Engineer: The target is a DUF1653 domain-containing protein from Bacillus: MVTCTSIINRKNIVFGVIALPVTEFTGDFVDLRENLVAQDAHTPDGEAIREVRLYCYKGVVFIDREKPHVIYQAEVDYGTDKVWAREVDEFFGMQKLPSGELVKRFVMIETNK

The starting binder is a nanobody, numbered sequentially along its chain: EVQLVESGGGLVQPGGSLRLSCAASDYTYSIDSMGWYRQAPGKGREFVAAILRGGATLYADSVKGRFTISRDNSKNTVYLQMNSLRAEDTAVYYCAAGLGRRSSSSYWGQGTQVTVSS

The two are predicted to dock like this:
Amino acid sequence: MVTCTSIINRKNIVFGVIALPVTEFTGDFVDLRENLVAQDAHTPDGEAIREVRLYCYKGVVFIDREKPHVIYQAEVDYGTDKVWAREVDEFFGMQKLPSGELVKRFVMIETNK
Amino acid sequence: EVQLVESGGGLVQPGGSLRLSCAASDYTYSIDSMGWYRQAPGKGREFVAAILRGGATLYADSVKGRFTISRDNSKNTVYLQMNSLRAEDTAVYYCAAGLGRRSSSSYWGQGTQVTVSS
Repeated sequence: MVTCTSIINRKNIVFGVIALPVTEFTGDFVDLRENLVAQDAHTPDGEAIREVRLYCYKGVVFIDREKPHVIYQAEVDYGTDKVWAREVDEFFGMQKLPSGELVKRFVMIETNK
Repeated sequence: EVQLVESGGGLVQPGGSLRLSCAASDYTYSIDSMGWYRQAPGKGREFVAAILRGGATLYADSVKGRFTISRDNSKNTVYLQMNSLRAEDTAVYYCAAGLGRRSSSSYWGQGTQVTVSS
């Protein structure tokens, strides 16, 4: 099993799916499932967590945002409906540690060798 | 059962405008998305526009910039403002709604005729 972890928060996540902007949807809108929300990982510190609506069509996930997002679940939330949405560019991007060092925001770890 | 009632169709000159309305007349169930399809004679039904539960709007390329969909959630009513109408917009326009239920989760109106002719 392969998981990812945040360098700063030291939290494991279950790698999820890519959600596309819902404005790119071209199927039959009557068949979209509109019953799930994600927690917005871009919510500023100190604010109530913002929610963003997700849509599902034939196994493809869409998001009510202008950019593609990774939809993922923290390991501690496994088995619940709580999922996070983070822009793809940020999920796979760099972050600066308090020391000033730039590191990947998430790295893959193998929990069973 | 949810029933969808369209209104606002008619005959209009090219370049003119019409506003279609579709109201849900039985709302014991929450309606997640609403929108419009159209069917011209001898053609398949094609998507026109939709407004989703979260407020996102979708448009077919052929109507972008000319048509605007909006929704009054307090009345479960969707509107389609059609501007700069062209002869190729002539069709029966069908309102459709999705309830998000797994089986038979969509509802359709009876259609309203829009004719663009001089």

Where does it sit?

Analyst: On a patch that includes the target's V22, F29, L32 and Y55, bordered by charged residues such as E34. The binder's Y37, F47 and A50 gather around target F29. Every structure and binding change here is a computed prediction, unconfirmed by measurement.

Engineer: Round 1 replaces G with S at position 35 and S with N at 106. Does that favour or disfavour binding?

Analyst: It strongly disfavours predicted binding. Binder G35 grazes target F29 and binder S106 rests against target V30, but the variant cannot be placed reliably. Either larger side chain might crowd the interface.

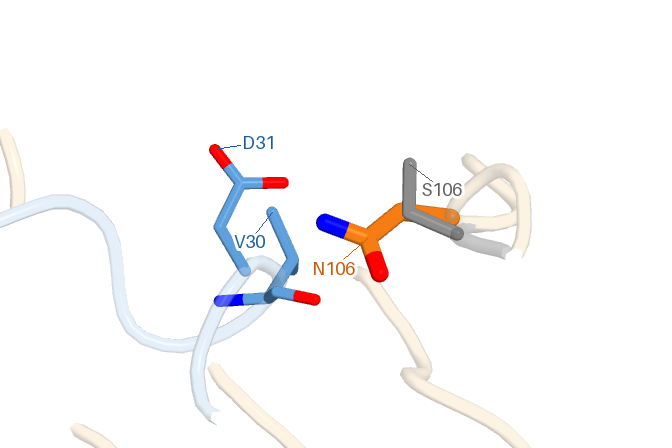
S to N at 106 near target V30 and D31, overlaid on the earlier pose, with the old side chain gray, the new orange and target residues blue. These views use one predicted model apiece and draw its polar contacts as dashes; some don't hold up in repeat predictions, and the text doesn't count them.

Engineer: Round 2 is S to G at 33, A to I at 56 and A to R at 97. Is weaker binding predicted?

Analyst: No, better binding is predicted, and this becomes the running best. In CDR2, I56 lies against target V22 and T23, where alanine only brushed V22 and D64. G33 gives up serine's hydrogen bond to target E34, and R97 makes no lasting contact. Added hydrophobic burial at 56 may help, though no replacement is isolated.

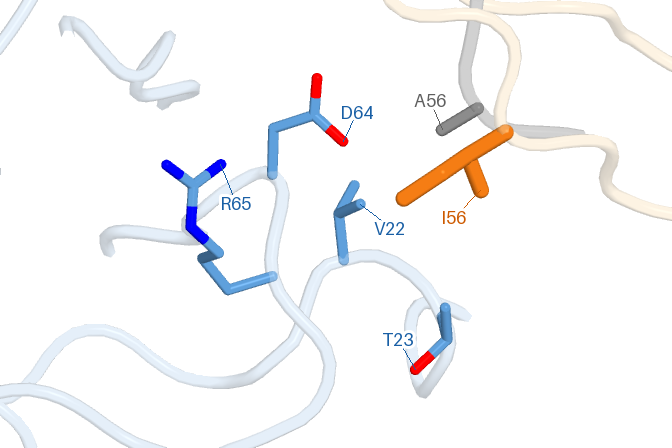
A to I at 56, with target V22, T23, D64 and R65.

Engineer: How does round 3, G to V at 33 and L to F at 52, rank against the running best?

Analyst: Above it in predicted binding, so both carry forward. V33 meets target F29 and L32, where glycine only skimmed F29. F52 keeps leucine's contacts with target V22 and Y55 and trades F29 for L32. Together they plausibly fill the hydrophobic patch better. Binder I56 also reaches target R65 and E66.

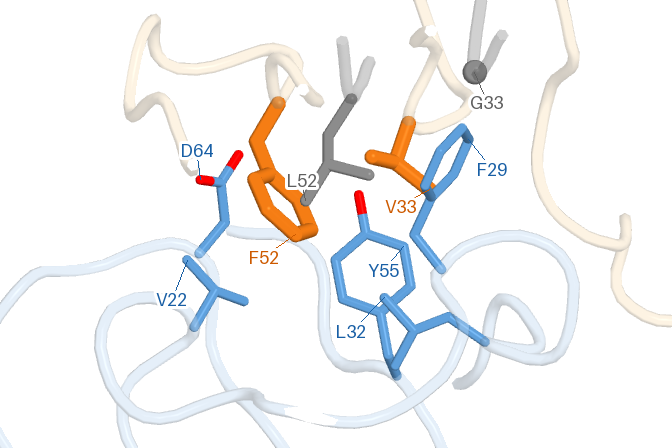
L to F at 52 and G to V at 33, with target V22, F29, L32 and Y55.

Engineer: Does round 4, G to L at 98 and L to V at 99, impair binding?

Analyst: Yes, predicted binding drops, so the running best stands. L98 gains contact with target L32 and Y55, but V99 loses leucine's contacts with target D31 and R33 and its backbone hydrogen bonds to L32 and E34. That CDR3 backbone pairing may be worth more than the added burial.

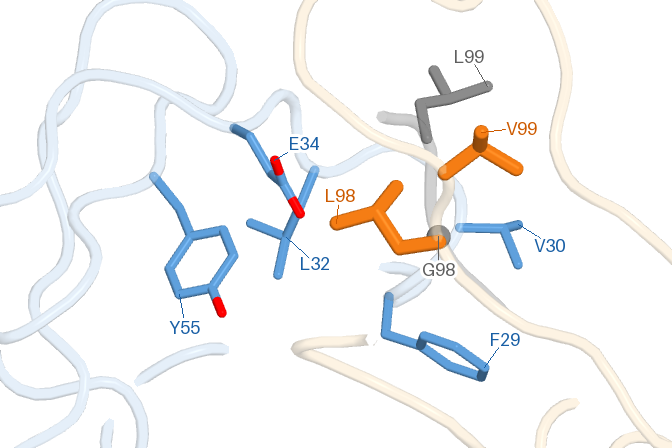
L to V at 99 and G to L at 98 near target L32, E34 and Y55, with the old binder overlaid on the new pose.

Engineer: Comment on round 5, G to L at both 98 and 100.

Analyst: It strongly disfavours modelled binding. L98 lies against target L32, while L100 touches target R53 and loses glycine's backbone hydrogen bond to target R33. The loop may need glycine's flexibility to follow the target's strand.

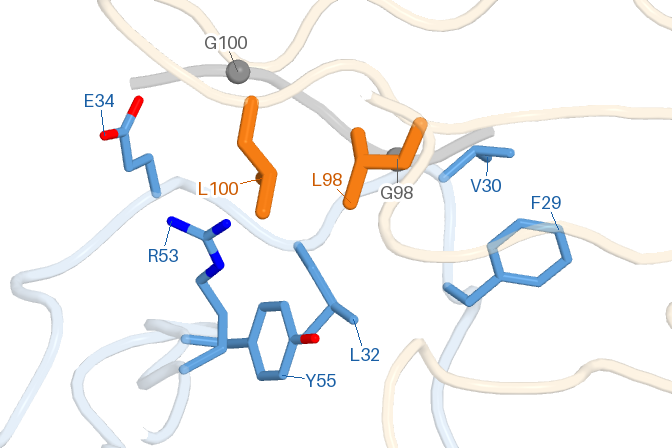
G to L at 98 and 100, with target L32, E34 and R53.

Engineer: Is weaker binding expected from round 6, I to N at 31 and G to D at 54?

Analyst: No, comparable binding is expected, and neither is kept. Position 31 goes from no stable contact to brushing target E34 and Y55. D54 retains the backbone hydrogen bond to target D64 and adds a salt bridge with target R65, but repulsion from D64 may cancel the gain.

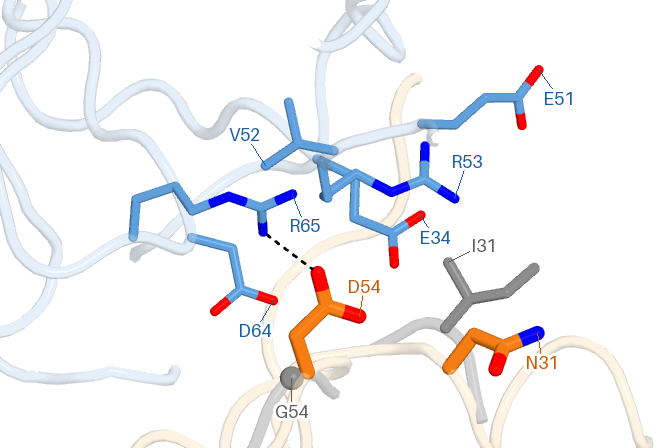
G to D at 54 and I to N at 31, with target E34, D64 and R65.

Engineer: Where does round 7 rank, with D to L at 32 and F to Y at 52?

Analyst: Far below the running best in the predictions. Binder L32 removes a like-charge pairing with target E34, and Y52 keeps phenylalanine's partners. Binder I56 and L58 lose target T23 and F25 respectively. The contacts hardly explain so large a drop, though a hydroxyl may suit that hydrophobic patch poorly.

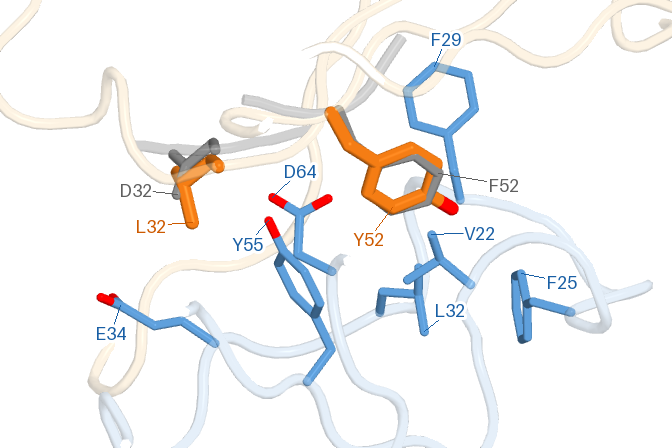
F to Y at 52 and D to L at 32, with target V22, L32, E34 and Y55.

Engineer: Does round 8 impair binding, with I to L at 31, F to A at 52 and R to Q at 101?

Analyst: Yes, severely by prediction, and no trustworthy pose emerges. Alanine removes the ring that meets target V22, L32 and Y55, and glutamine replaces an arginine lying along target E34 and N35. Either could matter more than 31, which has no stable contact.

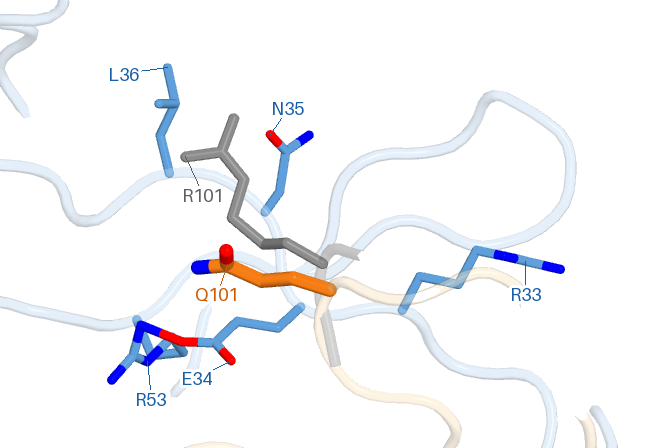
R to Q at 101, with target R33, E34 and N35.

Engineer: Comment on round 9: L to G at 58, A to P at 96 and L to F at 99.

Analyst: Predicted binding is heavily disfavoured. G58 loses target T23 and F25, and position 96 moves from target F29 to V30. F99 touches target E34 without leucine's backbone pairing. Several supports go at once, so the blame cannot be divided.

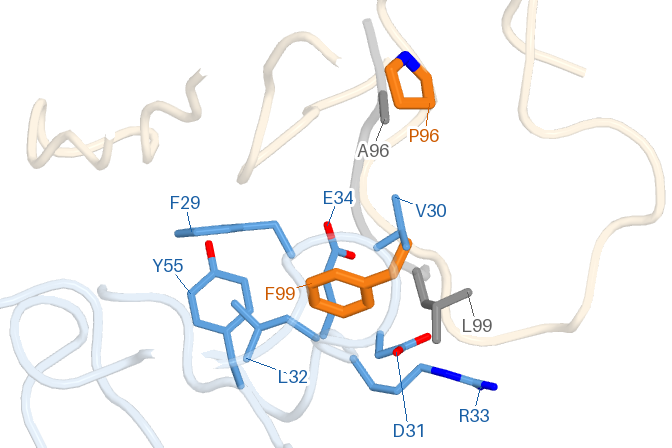
L to F at 99 and A to P at 96, with target F29, V30, L32 and E34.

Engineer: Is weaker binding predicted for round 10, V to I at 33 and R to A at 97?

Analyst: Yes, weaker binding is predicted. I33 keeps target F29 and L32 and adds Y55, while either residue at 97 only grazes the target. However, binder L99 loses its backbone bond to target L32. Extra bulk at 33 or the missing arginine may unsettle CDR3.

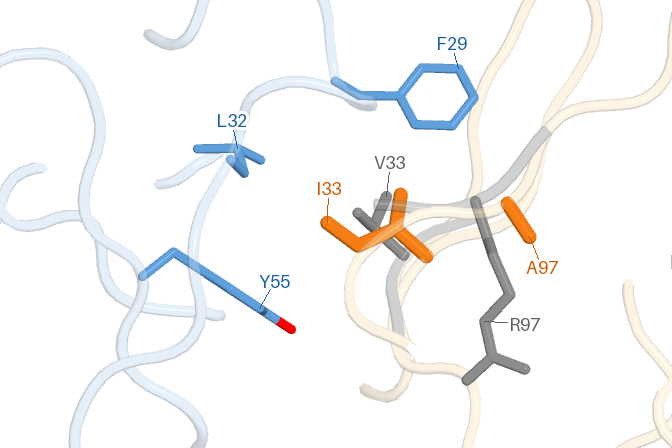
V to I at 33 and R to A at 97, with target F29, L32 and Y55.

Engineer: How does round 11 rank, with I to L at 31 and L to V at 58?

Analyst: Below the running best in predicted binding. Position 31 still has no stable contact. Leucine at 58 rests on target T23 and F25, whereas valine only skims V22 and T23, so lost reach is the likelier cause.

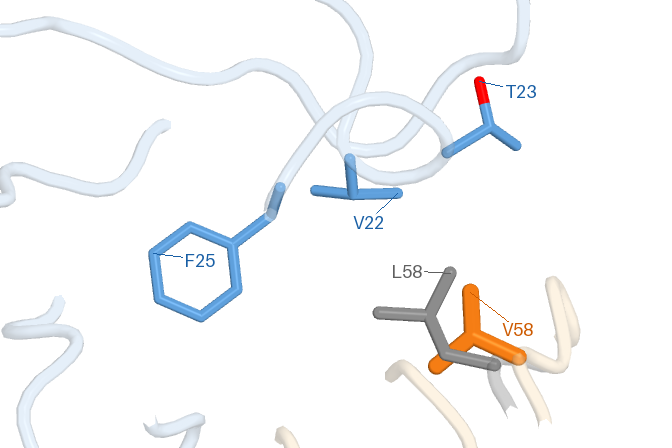
L to V at 58, with target V22, T23 and F25.

Engineer: Does round 12, I to V at 56 and R to Y at 97, impair binding?

Analyst: Yes, the predicted loss is large. The shorter V56 keeps target V22, R65 and E66 but misses T23. Y97 touches as little as arginine does, yet binder L99 again loses its backbone bond to target L32. Perhaps R97 supports the loop indirectly.

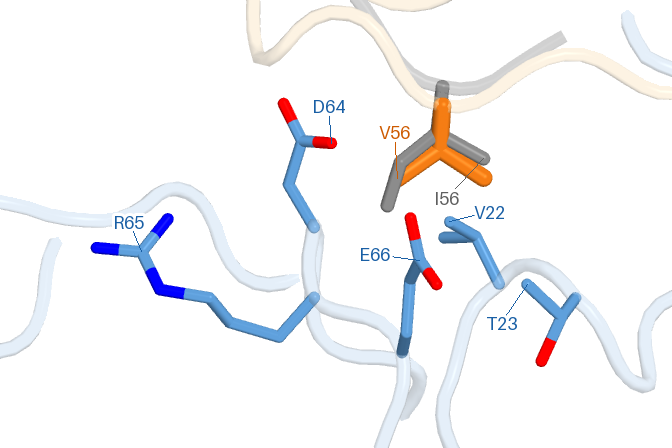
I to V at 56, with target V22, T23, R65 and E66.

Engineer: Comment on round 13, G to L at 98 and R to Y at 101.

Analyst: It disfavours predicted binding. L98 now leans on target F29, and binder Y37 loses its hold there, which suggests competition for space. Y101 keeps target E34 and reaches target R53, but loses N35 and the backbone bond to R33.

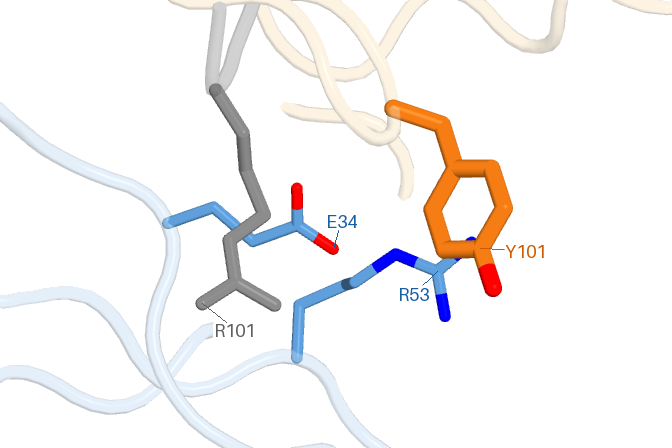
R to Y at 101 near target E34 and R53, with the old binder overlaid on the new pose.

Engineer: Is weaker binding expected from round 14, I to L at 56 and L to F at 58?

Analyst: Yes, much weaker binding is expected. L56 retains target R65 and E66 but leaves V22 and T23. F58 takes up those residues and abandons target F25. Both stay hydrophobic, so shape appears to matter here.

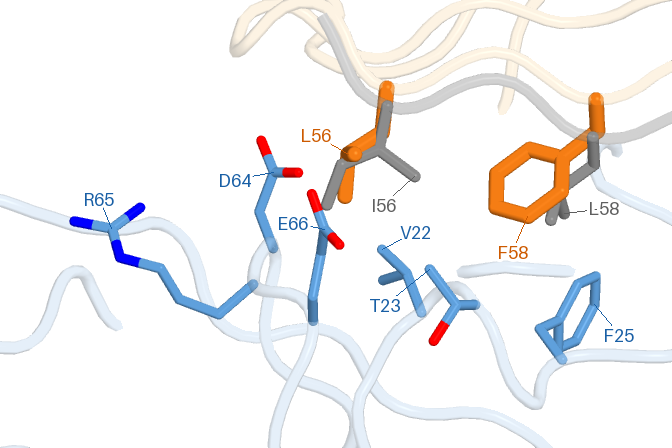
I to L at 56 and L to F at 58, with target V22, T23, F25 and R65.

Engineer: Where does round 15 rank, with G to L at 35, F to Y at 52 and R to K at 53?

Analyst: Far below the running best in modelled binding, with a shifted pose. L35 loses glycine's light touch on target F29, and Y52 exchanges target L32 and Y55 for T23 and F29. Binder K53 sits beside the like-charged target R53, where its arginine only brushed D64. Bulk at 35 may force the shift.

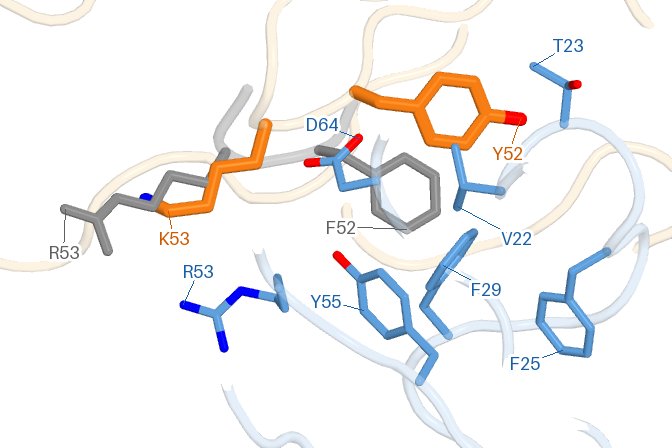
F to Y at 52 and R to K at 53, with target V22, T23, F29 and R53.

Engineer: Does round 16 impair binding, with L to I at 58, L to H at 99 and G to V at 100?

Analyst: Yes, predicted binding is impaired. I58 only skims target T23 and F25. H99 bonds to the backbone of target V30 and keeps the pairing with L32, but not E34. Binder positions 100, 101 and 103 all lose their backbone bonds to target R33, suggesting a loosened loop.

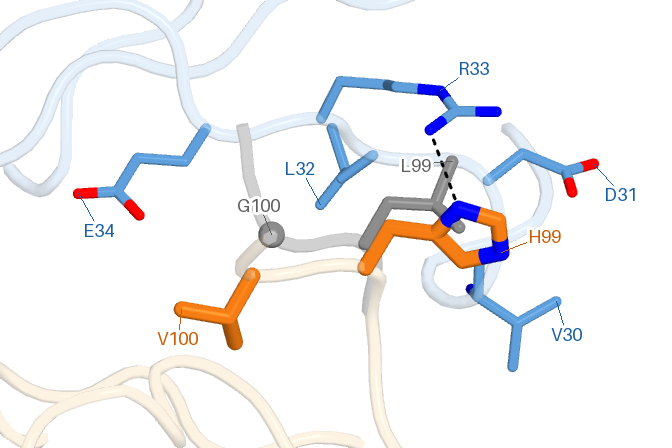
L to H at 99 and G to V at 100, with target V30, L32, R33 and E34.

Engineer: Comment on round 17: G to D at 54, L to V at 58 and G to I at 100.

Analyst: It strongly disfavours predicted binding. D54 again sits between attraction to target R65 and repulsion from D64, V58 loosens its hold on target T23 and F25, and I100 loses the bond to target R33. Since D54 appears tolerated in round 6, the other replacements are likelier causes.

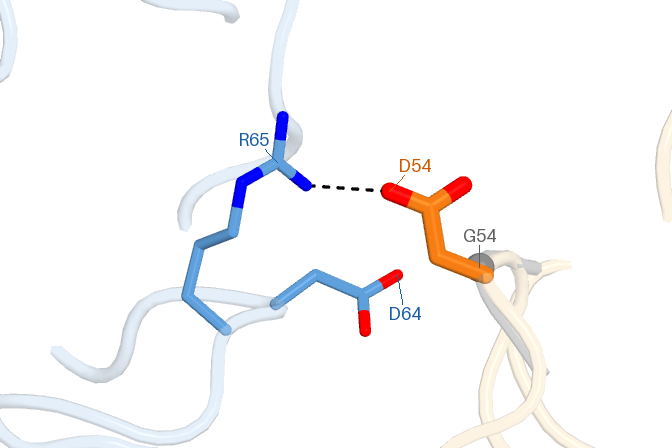
G to D at 54, with target D64 and R65.

Engineer: Is weaker binding predicted for round 18, F to H at 52, I to L at 56 and S to T at 103?

Analyst: Yes, far weaker binding is predicted, with no dependable pose. Histidine puts a polar ring at a position that faces target V22, L32 and Y55. Leucine reshapes the side chain meeting target V22 and T23, and threonine alters a residue whose backbone bonds to target R33. Any could contribute.

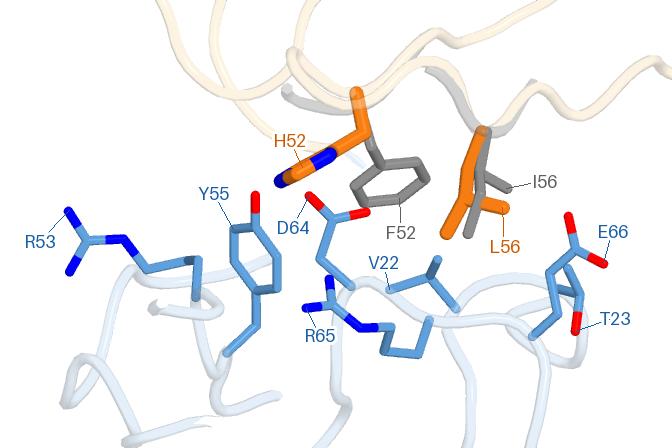
I to L at 56 and F to H at 52 near target V22, T23 and Y55, overlaid on the earlier pose.

Engineer: Which design is best overall?

Analyst: The one from round 3, with a confidently modelled interface and far better predicted binding than the start. It carries S to V at 33, L to F at 52, A to I at 56 and A to R at 97: EVQLVESGGGLVQPGGSLRLSCAASDYTYSIDVMGWYRQAPGKGREFVAAIFRGGITLYADSVKGRFTISRDNSKNTVYLQMNSLRAEDTAVYYCARGLGRRSSSSYWGQGTQVTVSS

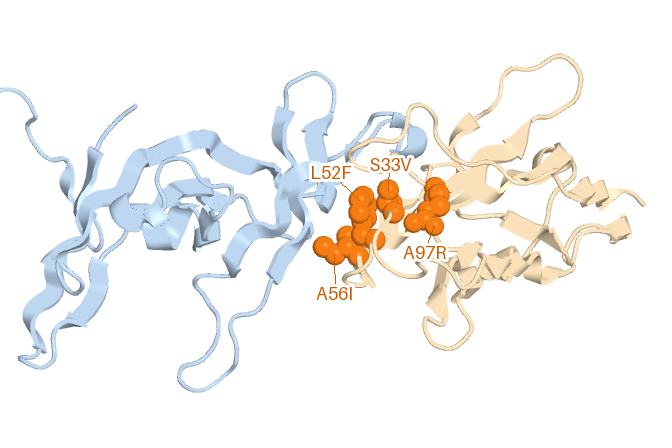
The final complex, with the target pale blue, the binder pale orange and side chains differing from the start as orange spheres.

Engineer: What does this target want from a binder?

Analyst: The predictions favour closely fitted hydrophobic side chains: binder V33 against target F29 and L32, F52 against V22, L32 and Y55, I56 against V22 and T23, and L58 against T23 and F25. Binder Y37, F47, A50 and A96 surround target F29, with Y37 also providing hydrogen bonds.

They also favour a CDR3 whose backbone bonds to target L32, R33 and E34, with L99, R101 and S103, glycines at 98 and 100, and perhaps R97 as indirect support.

Because the replacements come in groups, the cautions are inferences. The predictions argue against enlarging binder G35, G98 or G100, placing a small or more polar residue at 52, and shortening or reshaping 56 and 58. Above all, they disfavour extra contacts that come at the expense of the CDR3 backbone pairing.